Sequence changes in a minibinder against a Paenibacillus protein

The target, from a Paenibacillus glycosyl hydrolase family 32 C-terminal domain-containing protein: MIIAEFEMSGCTAEEIGFVLRSSGDGVQQTLLLYHKQTGVLTFDRSRSDGWSEGAQNAILERTGGEPLMLHIFVDTSVVEVYADSYRTVMTNNIYPDPASIGLEIFVRGGSVSIISLDVWKLR

The starting minibinder, 63 residues long: GVVYAADVNVEFDIDDDGRERLRASLELFSDPSAKDEVPSLVIYVDDDGDLALAFVQRPIPSN

Modelled complex:
């Protein structure tokens, strides 16, 4: 489980991203991407395993520079994402190898302040 | 050298349900002109079974 809060006032990053359930060799990965300019949150499972396909997009209806709040629940075969205190919910099944427990957070195109990041073991 | 993060604060505690968690605050940076790689905050479980974090330069994640 991950709870993340990003300060969007003054954020210069074009993209804030999470790499979920990644394998050590980088073949398997699931992406959760927030694109600041468009306000689109994308869940992409096209590389989560050998069977899952596609990406789910949601436009986050945001006002002003309010913080971006994400709750990400990761279990054996499901990822559930809540954006901005449950205003947007994404639920996707993924079937990665059990050993694919990698977690990464990145930004592209600039910087962002992470007000708070809480992470629990993915088991 | 290249600065990937600033004002990094990391704590490890036990939540109300007795579960171990990592708690952090930081500013995370990427070079706006970078085309190939970005710094990544990697969160992992070490050999002792404890949560840990590292900053690693990675190819820009994409599918």
């Amino acid at each position: 489980m991950i709870i993340a809060e990003f300060e969007m006032s003054g954020c210069t990053a074009e993209e804030i991203g999470f790499v979920l359930r990644s394998s050590g060799d980088g073949v398997q990965q699931t992406l959760l991407l927030y694109h600041k300019q468009t306000g689109v949150l994308t869940f992409d499972r096209s590389r989560s395993d050998g069977w899952s396909e596609g990406a789910q997009n949601a436009i986050l209806e945001r006002t002003g520079g309010e913080p971006l709040m994400l709750h990400i629940f990761v279990d054996t075969s499901v990822v559930e994402v809540y954006a901005d205190s449950y205003r947007t919910v994404m639920t996707n099944n993924i079937y990665p190898d059990p050993a694919s427990i990698g977690l990464e957070i990145f930004v592209r195109g600039g910087s962002v302040s992470i007000i708070s990041l809480d992470v629990w073991k993915l088991r | 050298g290249v600065v990937y993060a600033a004002d990094v604060n990391v704590e490890f505690d036990i939540d109300d349900d007795g579960r171990e968690r990592l708690r952090a605050s930081l500013e995370l940076f990427s070079d706006p002109s970078a085309k190939d790689e970005v710094p990544s905050l990697v969160i992992y479980v070490d050999d002792d079974g404890d949560l840990a974090l590292a900053f690693v330069q990675r190819p820009i994640p994409s599918n």

The site consisted mainly of target strands, which the binder joined through backbone hydrogen bonds. Binder strand 3 ran along target G110 to V119, and strand 4 paired with target L103 and I105. Strand 5 reached target E104, W120 and K121, while the binder's C-terminal tail lay against target V19, Q29, L31, D44, R47, F106 and R108.

All structures here were modeled, and the effects on binding are estimates that no experiment has checked. Each design was made from and compared with the best one so far, called the parent. Residues belong to the binder unless marked as the target's.

Design 1. E27L, L41A and I43L together gave a poorer predicted binder. On strand 4, A41 kept the backbone hydrogen bond to target I105 but lost leucine's packing against it. L43 touched target L103 and V119 as isoleucine had, and L27 on strand 3 added target V112. Shrinking the hydrophobic side chain at 41 was a plausible cost, though it was not tested alone.

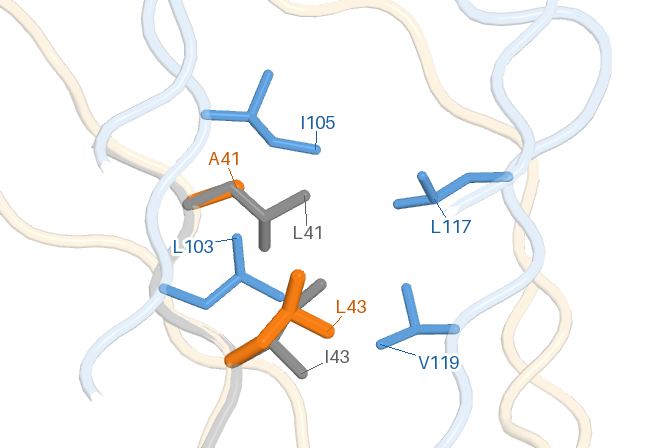
I43L and L41A beside target L103, I105, L117 and V119, with old side chains in gray, new ones in orange and target residues in blue. Only one of the repeated predictions is pictured each time, with dashes for its possible hydrogen bonds; the text goes by what most predictions agree on, which may be fewer bonds.

Design 2. L22I, V45T and S62N were predicted to be tolerated, with no gain, so the parent stayed. Position 22 bonded to target V119, and position 62 to target Q29 and R47, through backbone atoms that the new residues also supplied. T45 gave up only a glancing contact with target K121.

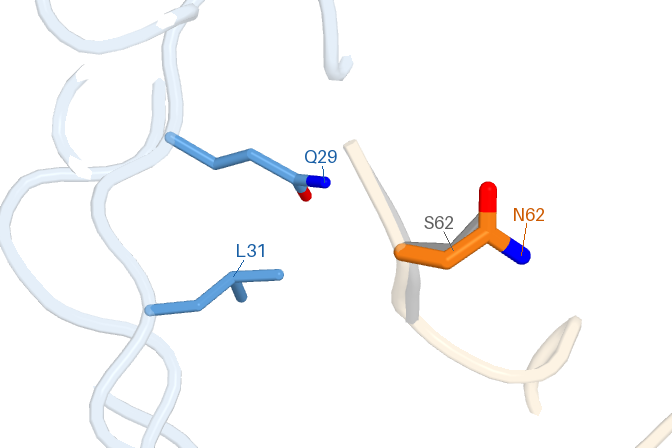
S62N near target Q29 and L31.

Design 3. R21I, E27I and P39E came out about level with the parent in the prediction and were not kept. On strand 3, I21 still lay against target D118 and W120, and I27 against target S113, suggesting that neither contact needed a charge. E39, like the proline, only brushed target I105 to V107.

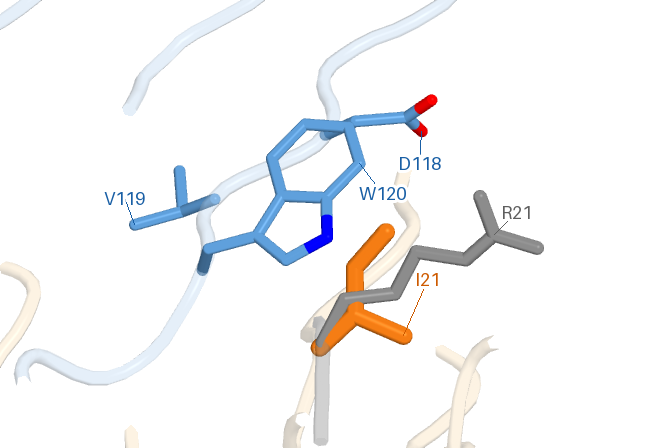
R21I beside target D118, V119 and W120.

Design 4. The pair L51Q and N63E was computed to be unfavorable. At the tail's tip, N63 had hydrogen-bonded to target Q29 and D44. Glutamate made neither bond, perhaps repelled by the aspartate, and neighboring S62 lost its backbone bonds too. On strand 5, Q51 traded packing against target W120 for a hydrogen bond to the backbone of target V119. Either change could have contributed.

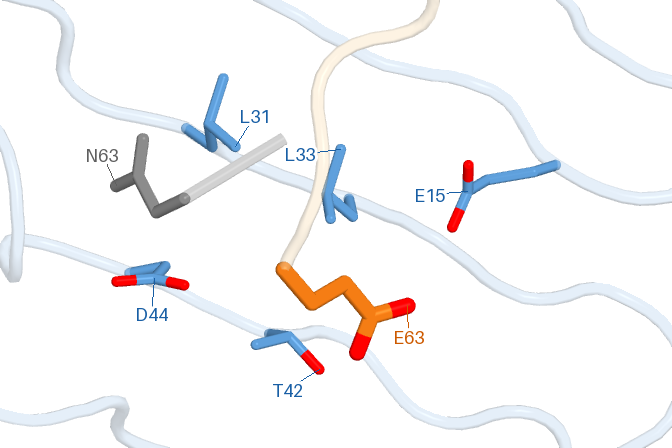
N63E near target L31, L33 and D44, with the old binder laid onto the new pose.

Design 5. R23H, L51K and N63K were predicted to diminish binding sharply. H23 replaced a salt bridge to target D118 with a hydrogen bond, although R21 took up that charge pairing. K51 lost leucine's contacts with target W120 and K121, possibly because the two lysines repelled each other. K63 still touched target D44 but lacked asparagine's hydrogen bonds, so an opposite charge did not appear to substitute for them.

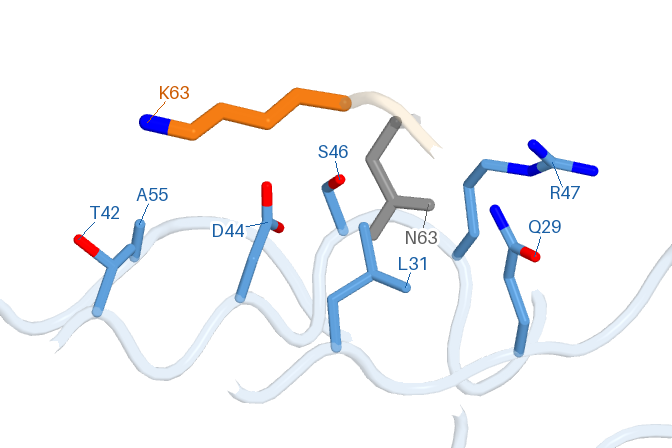
N63K among target Q29, L31, D44, S46 and R47.

Design 6. With L22I and P39A, the binder came out ahead in the prediction. Proline has no backbone NH to donate, whereas A39 formed a backbone hydrogen bond with target V107, extending the pairing of strand 4. I22 kept its bond to target V119. Elsewhere, E20 gained a backbone bond with target K121, while S30 lost bonds to target V107 and G109. Since L22I had appeared in the neutral design 2, removing the proline seemed the likelier benefit. Both changes passed into the new parent.

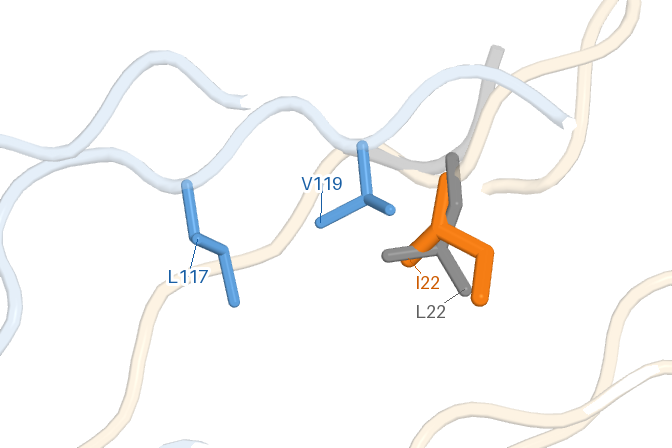
L22I beside target L117 and V119.

Design 7. L26F, G49S and S62G were predicted to be damaging. The larger F26 reached target L117 as well as I114, and S49 preserved the backbone bond to target K121. In the tail, however, G62 lost the bond to target R47, and N63 lost its bond to target Q29. Glycine's flexibility may have loosened the tail enough to outweigh the added packing.

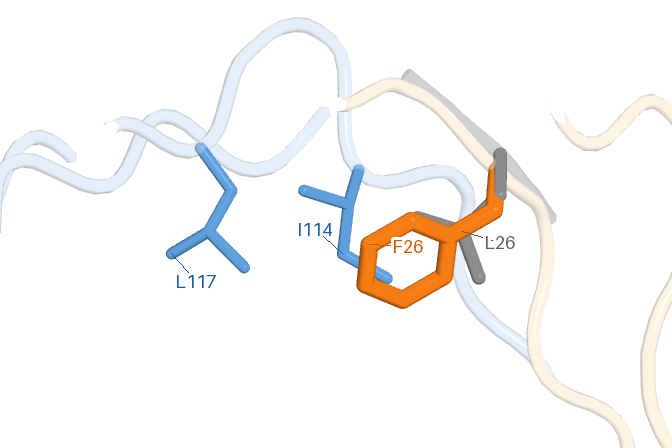
L26F beside target I114 and L117.

Design 8. R21W with P61V made a much poorer predicted binder. W21 rested against target W120 as arginine had. P61 had sat against the hydrophobic target residues V19 and F106, but valine met target Q29 instead, and S62 lost its backbone bonds. This suggested that the proline ring both covered a nonpolar patch and held the tail in position.

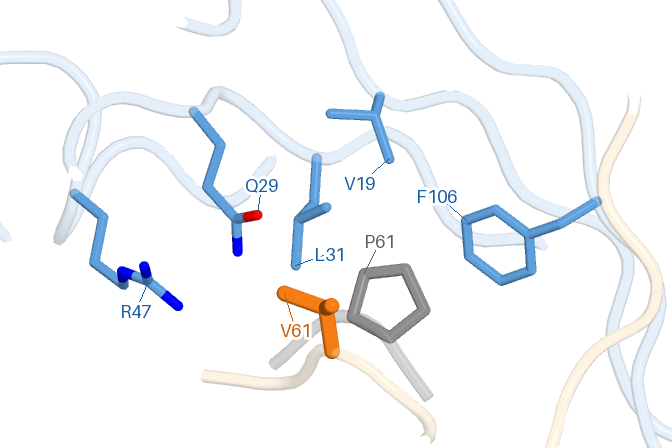
P61V among target V19, Q29, L31, R47 and F106.

Design 9. I22N, A24Y and P61V came out far behind in the prediction. The binder could not be placed reliably on the target, so no new contacts could explain the result. In the parent, I22 and A24 had paired with target V119 and L117. Asparagine's weak preference for strands, tyrosine's bulk and the missing proline were all possible causes.

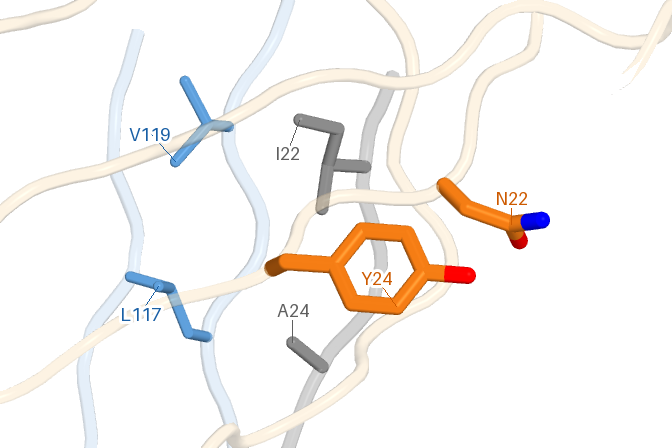
A24Y and I22N near target L117 and V119, with the variant laid onto the parent's pose.

Design 10. A39F and S40Q, neighbors on strand 4, were computed to be unfavorable. F39 lost the backbone bond to target V107 and only grazed target F106. Q40 lay against target E104 and F106 but did not reproduce serine's hydrogen bond to the glutamate. V38 also lost packing against target V107 and R108, so the bulkier pair may have disturbed this stretch of strand.

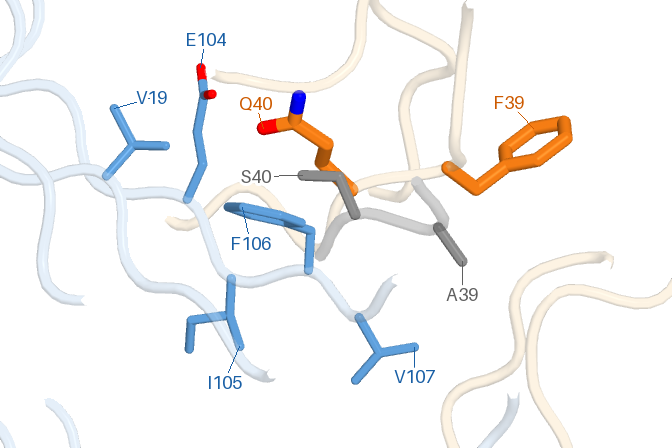
S40Q and A39F near target V19 and E104 to V107.

Design 11. E20Q, S30A and A39L were predicted to boost binding, and this design became the parent. Q20 gave up a salt bridge to target K121 but kept its backbone bond and packing there. A30 stayed paired with target G110 while losing contact with target V107 and R108, and L39 lost the bond to target V107. Meanwhile E27, L28 and F29 gained packing against target S111, I105 and G110, respectively. Strand 3 may have settled more snugly, but the contacts did not single out a responsible change. The backbone bond at 39 was evidently dispensable.

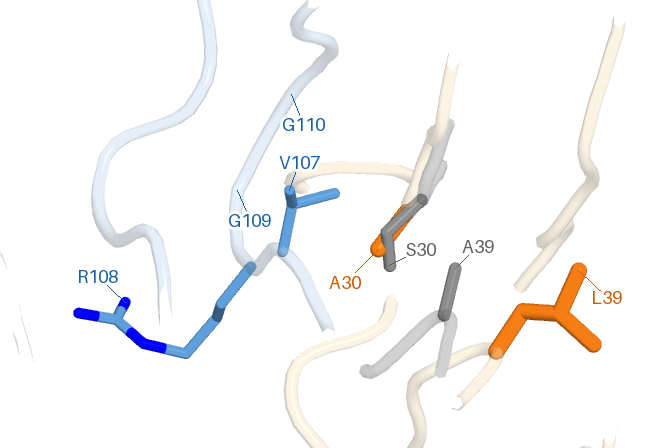
S30A and A39L near target V107, R108, G109 and G110.

Design 12. R21F and I60V left predicted binding about the same, and the parent was retained. F21 took arginine's place against target W120, and the smaller V60 still reached target R108. Both positions seemed to accept another side chain that supplied similar packing.

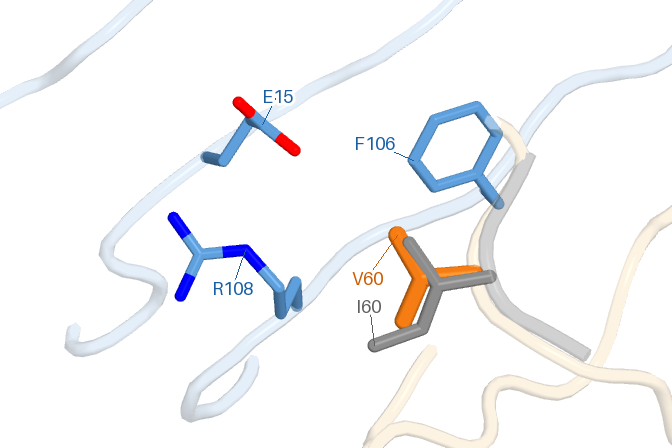
I60V near target E15, F106 and R108.

Design 13. L26V and L39Q yielded a poorer predicted binder. The changed residues' own contacts did not explain this: V26 kept its backbone bond and packing with target I114, and Q39 remained at the fringe of target I105 and F106. The cost may have been indirect, as E27 lost target S111, V38 lost target R108, and the side chain of L41 shifted from target I105 to L117.

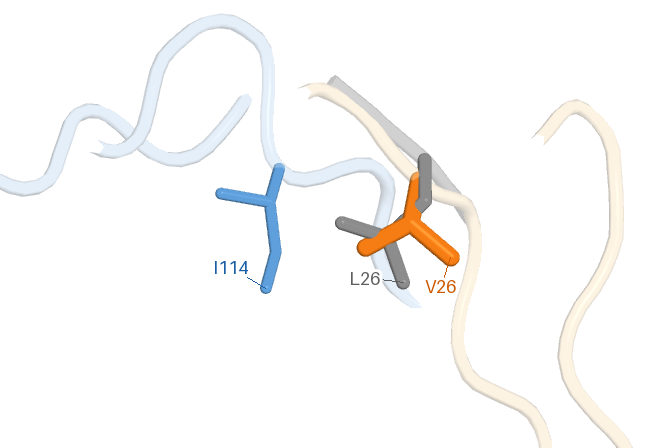
L26V beside target I114.

Design 14. R23H, L28K and L51T were predicted to be severely damaging. L28 had nestled among target I105, F106, V107 and I114 while pairing with target V112. Lysine lost all of this and touched target S111 instead, consistent with the cost of burying a charge among hydrophobic residues. H23 also lost the salt bridge to target D118, and T51 scarcely reached target K121, so the damage may have been shared.

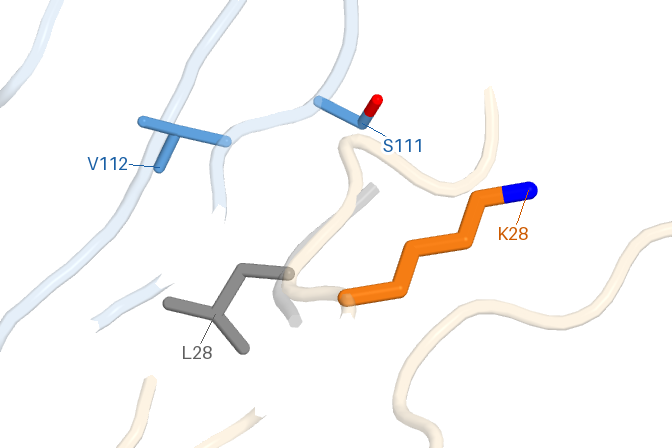
L28K near target S111 and V112, with the old binder laid onto the new pose.

Design 15. The tail changes P61T and N63L came out behind in the prediction. T61 made no lasting contact where proline had met target V19 and F106. L63 touched target F106 and made a backbone bond to target R47, but its nonpolar side chain could not replace asparagine's hydrogen bonds to target Q29, D44 and S46.

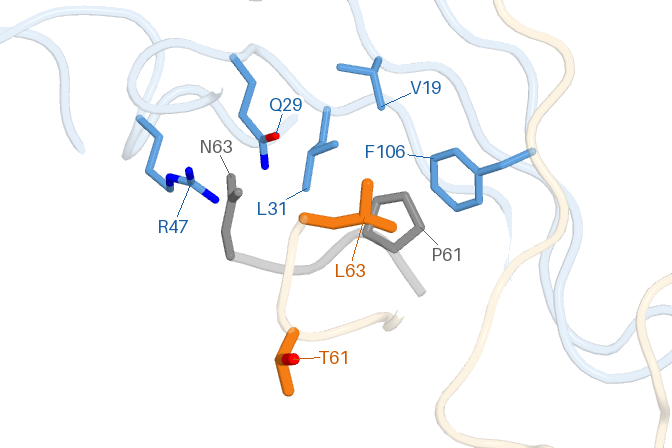
N63L and P61T among target V19, Q29, L31, R47 and F106, with the old binder laid onto the new pose.

Design 16. L39R with P61D was computed to be strongly unfavorable. R39 restored the backbone bond to target V107, but D61 had no stable contact with the target, and L28 lost its packing against target I105. A charged aspartate was probably a poor match for the nonpolar patch that proline had covered.

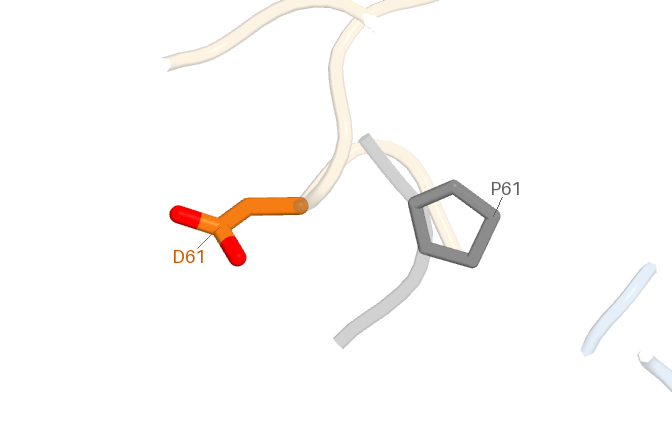
P61D, with the old binder laid onto the new pose and no target residue near enough to be drawn.

The best predicted binder overall was design 11, which differed from the start by E20Q, L22I, S30A and P39L and had a confidently modeled interface.

Its sequence: GVVYAADVNVEFDIDDDGRQRIRASLELFADPSAKDEVLSLVIYVDDDGDLALAFVQRPIPSN

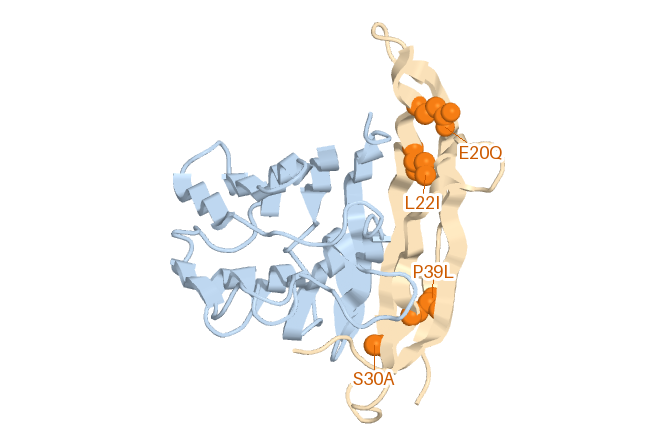
The final complex, with the target in pale blue, the binder in pale orange and the side chains that differ from the start as orange spheres.

Against this target, the predictions favored backbone pairing along binder strands 3 and 4, supported by hydrophobic side chains: L28 among target I105, F106, V107 and I114, L26 against target I114, L41 against target I105, and I43 against target L103 and V119. In the tail, they favored proline at 61 over target V19 and F106, and asparagine at 63 for hydrogen bonds to target Q29, D44 and S46. The best design also kept L51 against target K121, R23 opposite target D118, and S40 and R58 at target E104. Position 39 did best as alanine or leucine, while position 21 accepted isoleucine or phenylalanine and position 60 accepted valine.

The predictions disfavored designs that put a charge at 28, 51, 61 or 63, otherwise replaced L51, P61 or N63, trimmed L41 or put glycine at 62. Because the changes always came in groups, these preferences remain inferences, best supported at 51, 61 and 63, where several different replacements all accompanied poorer predicted binding.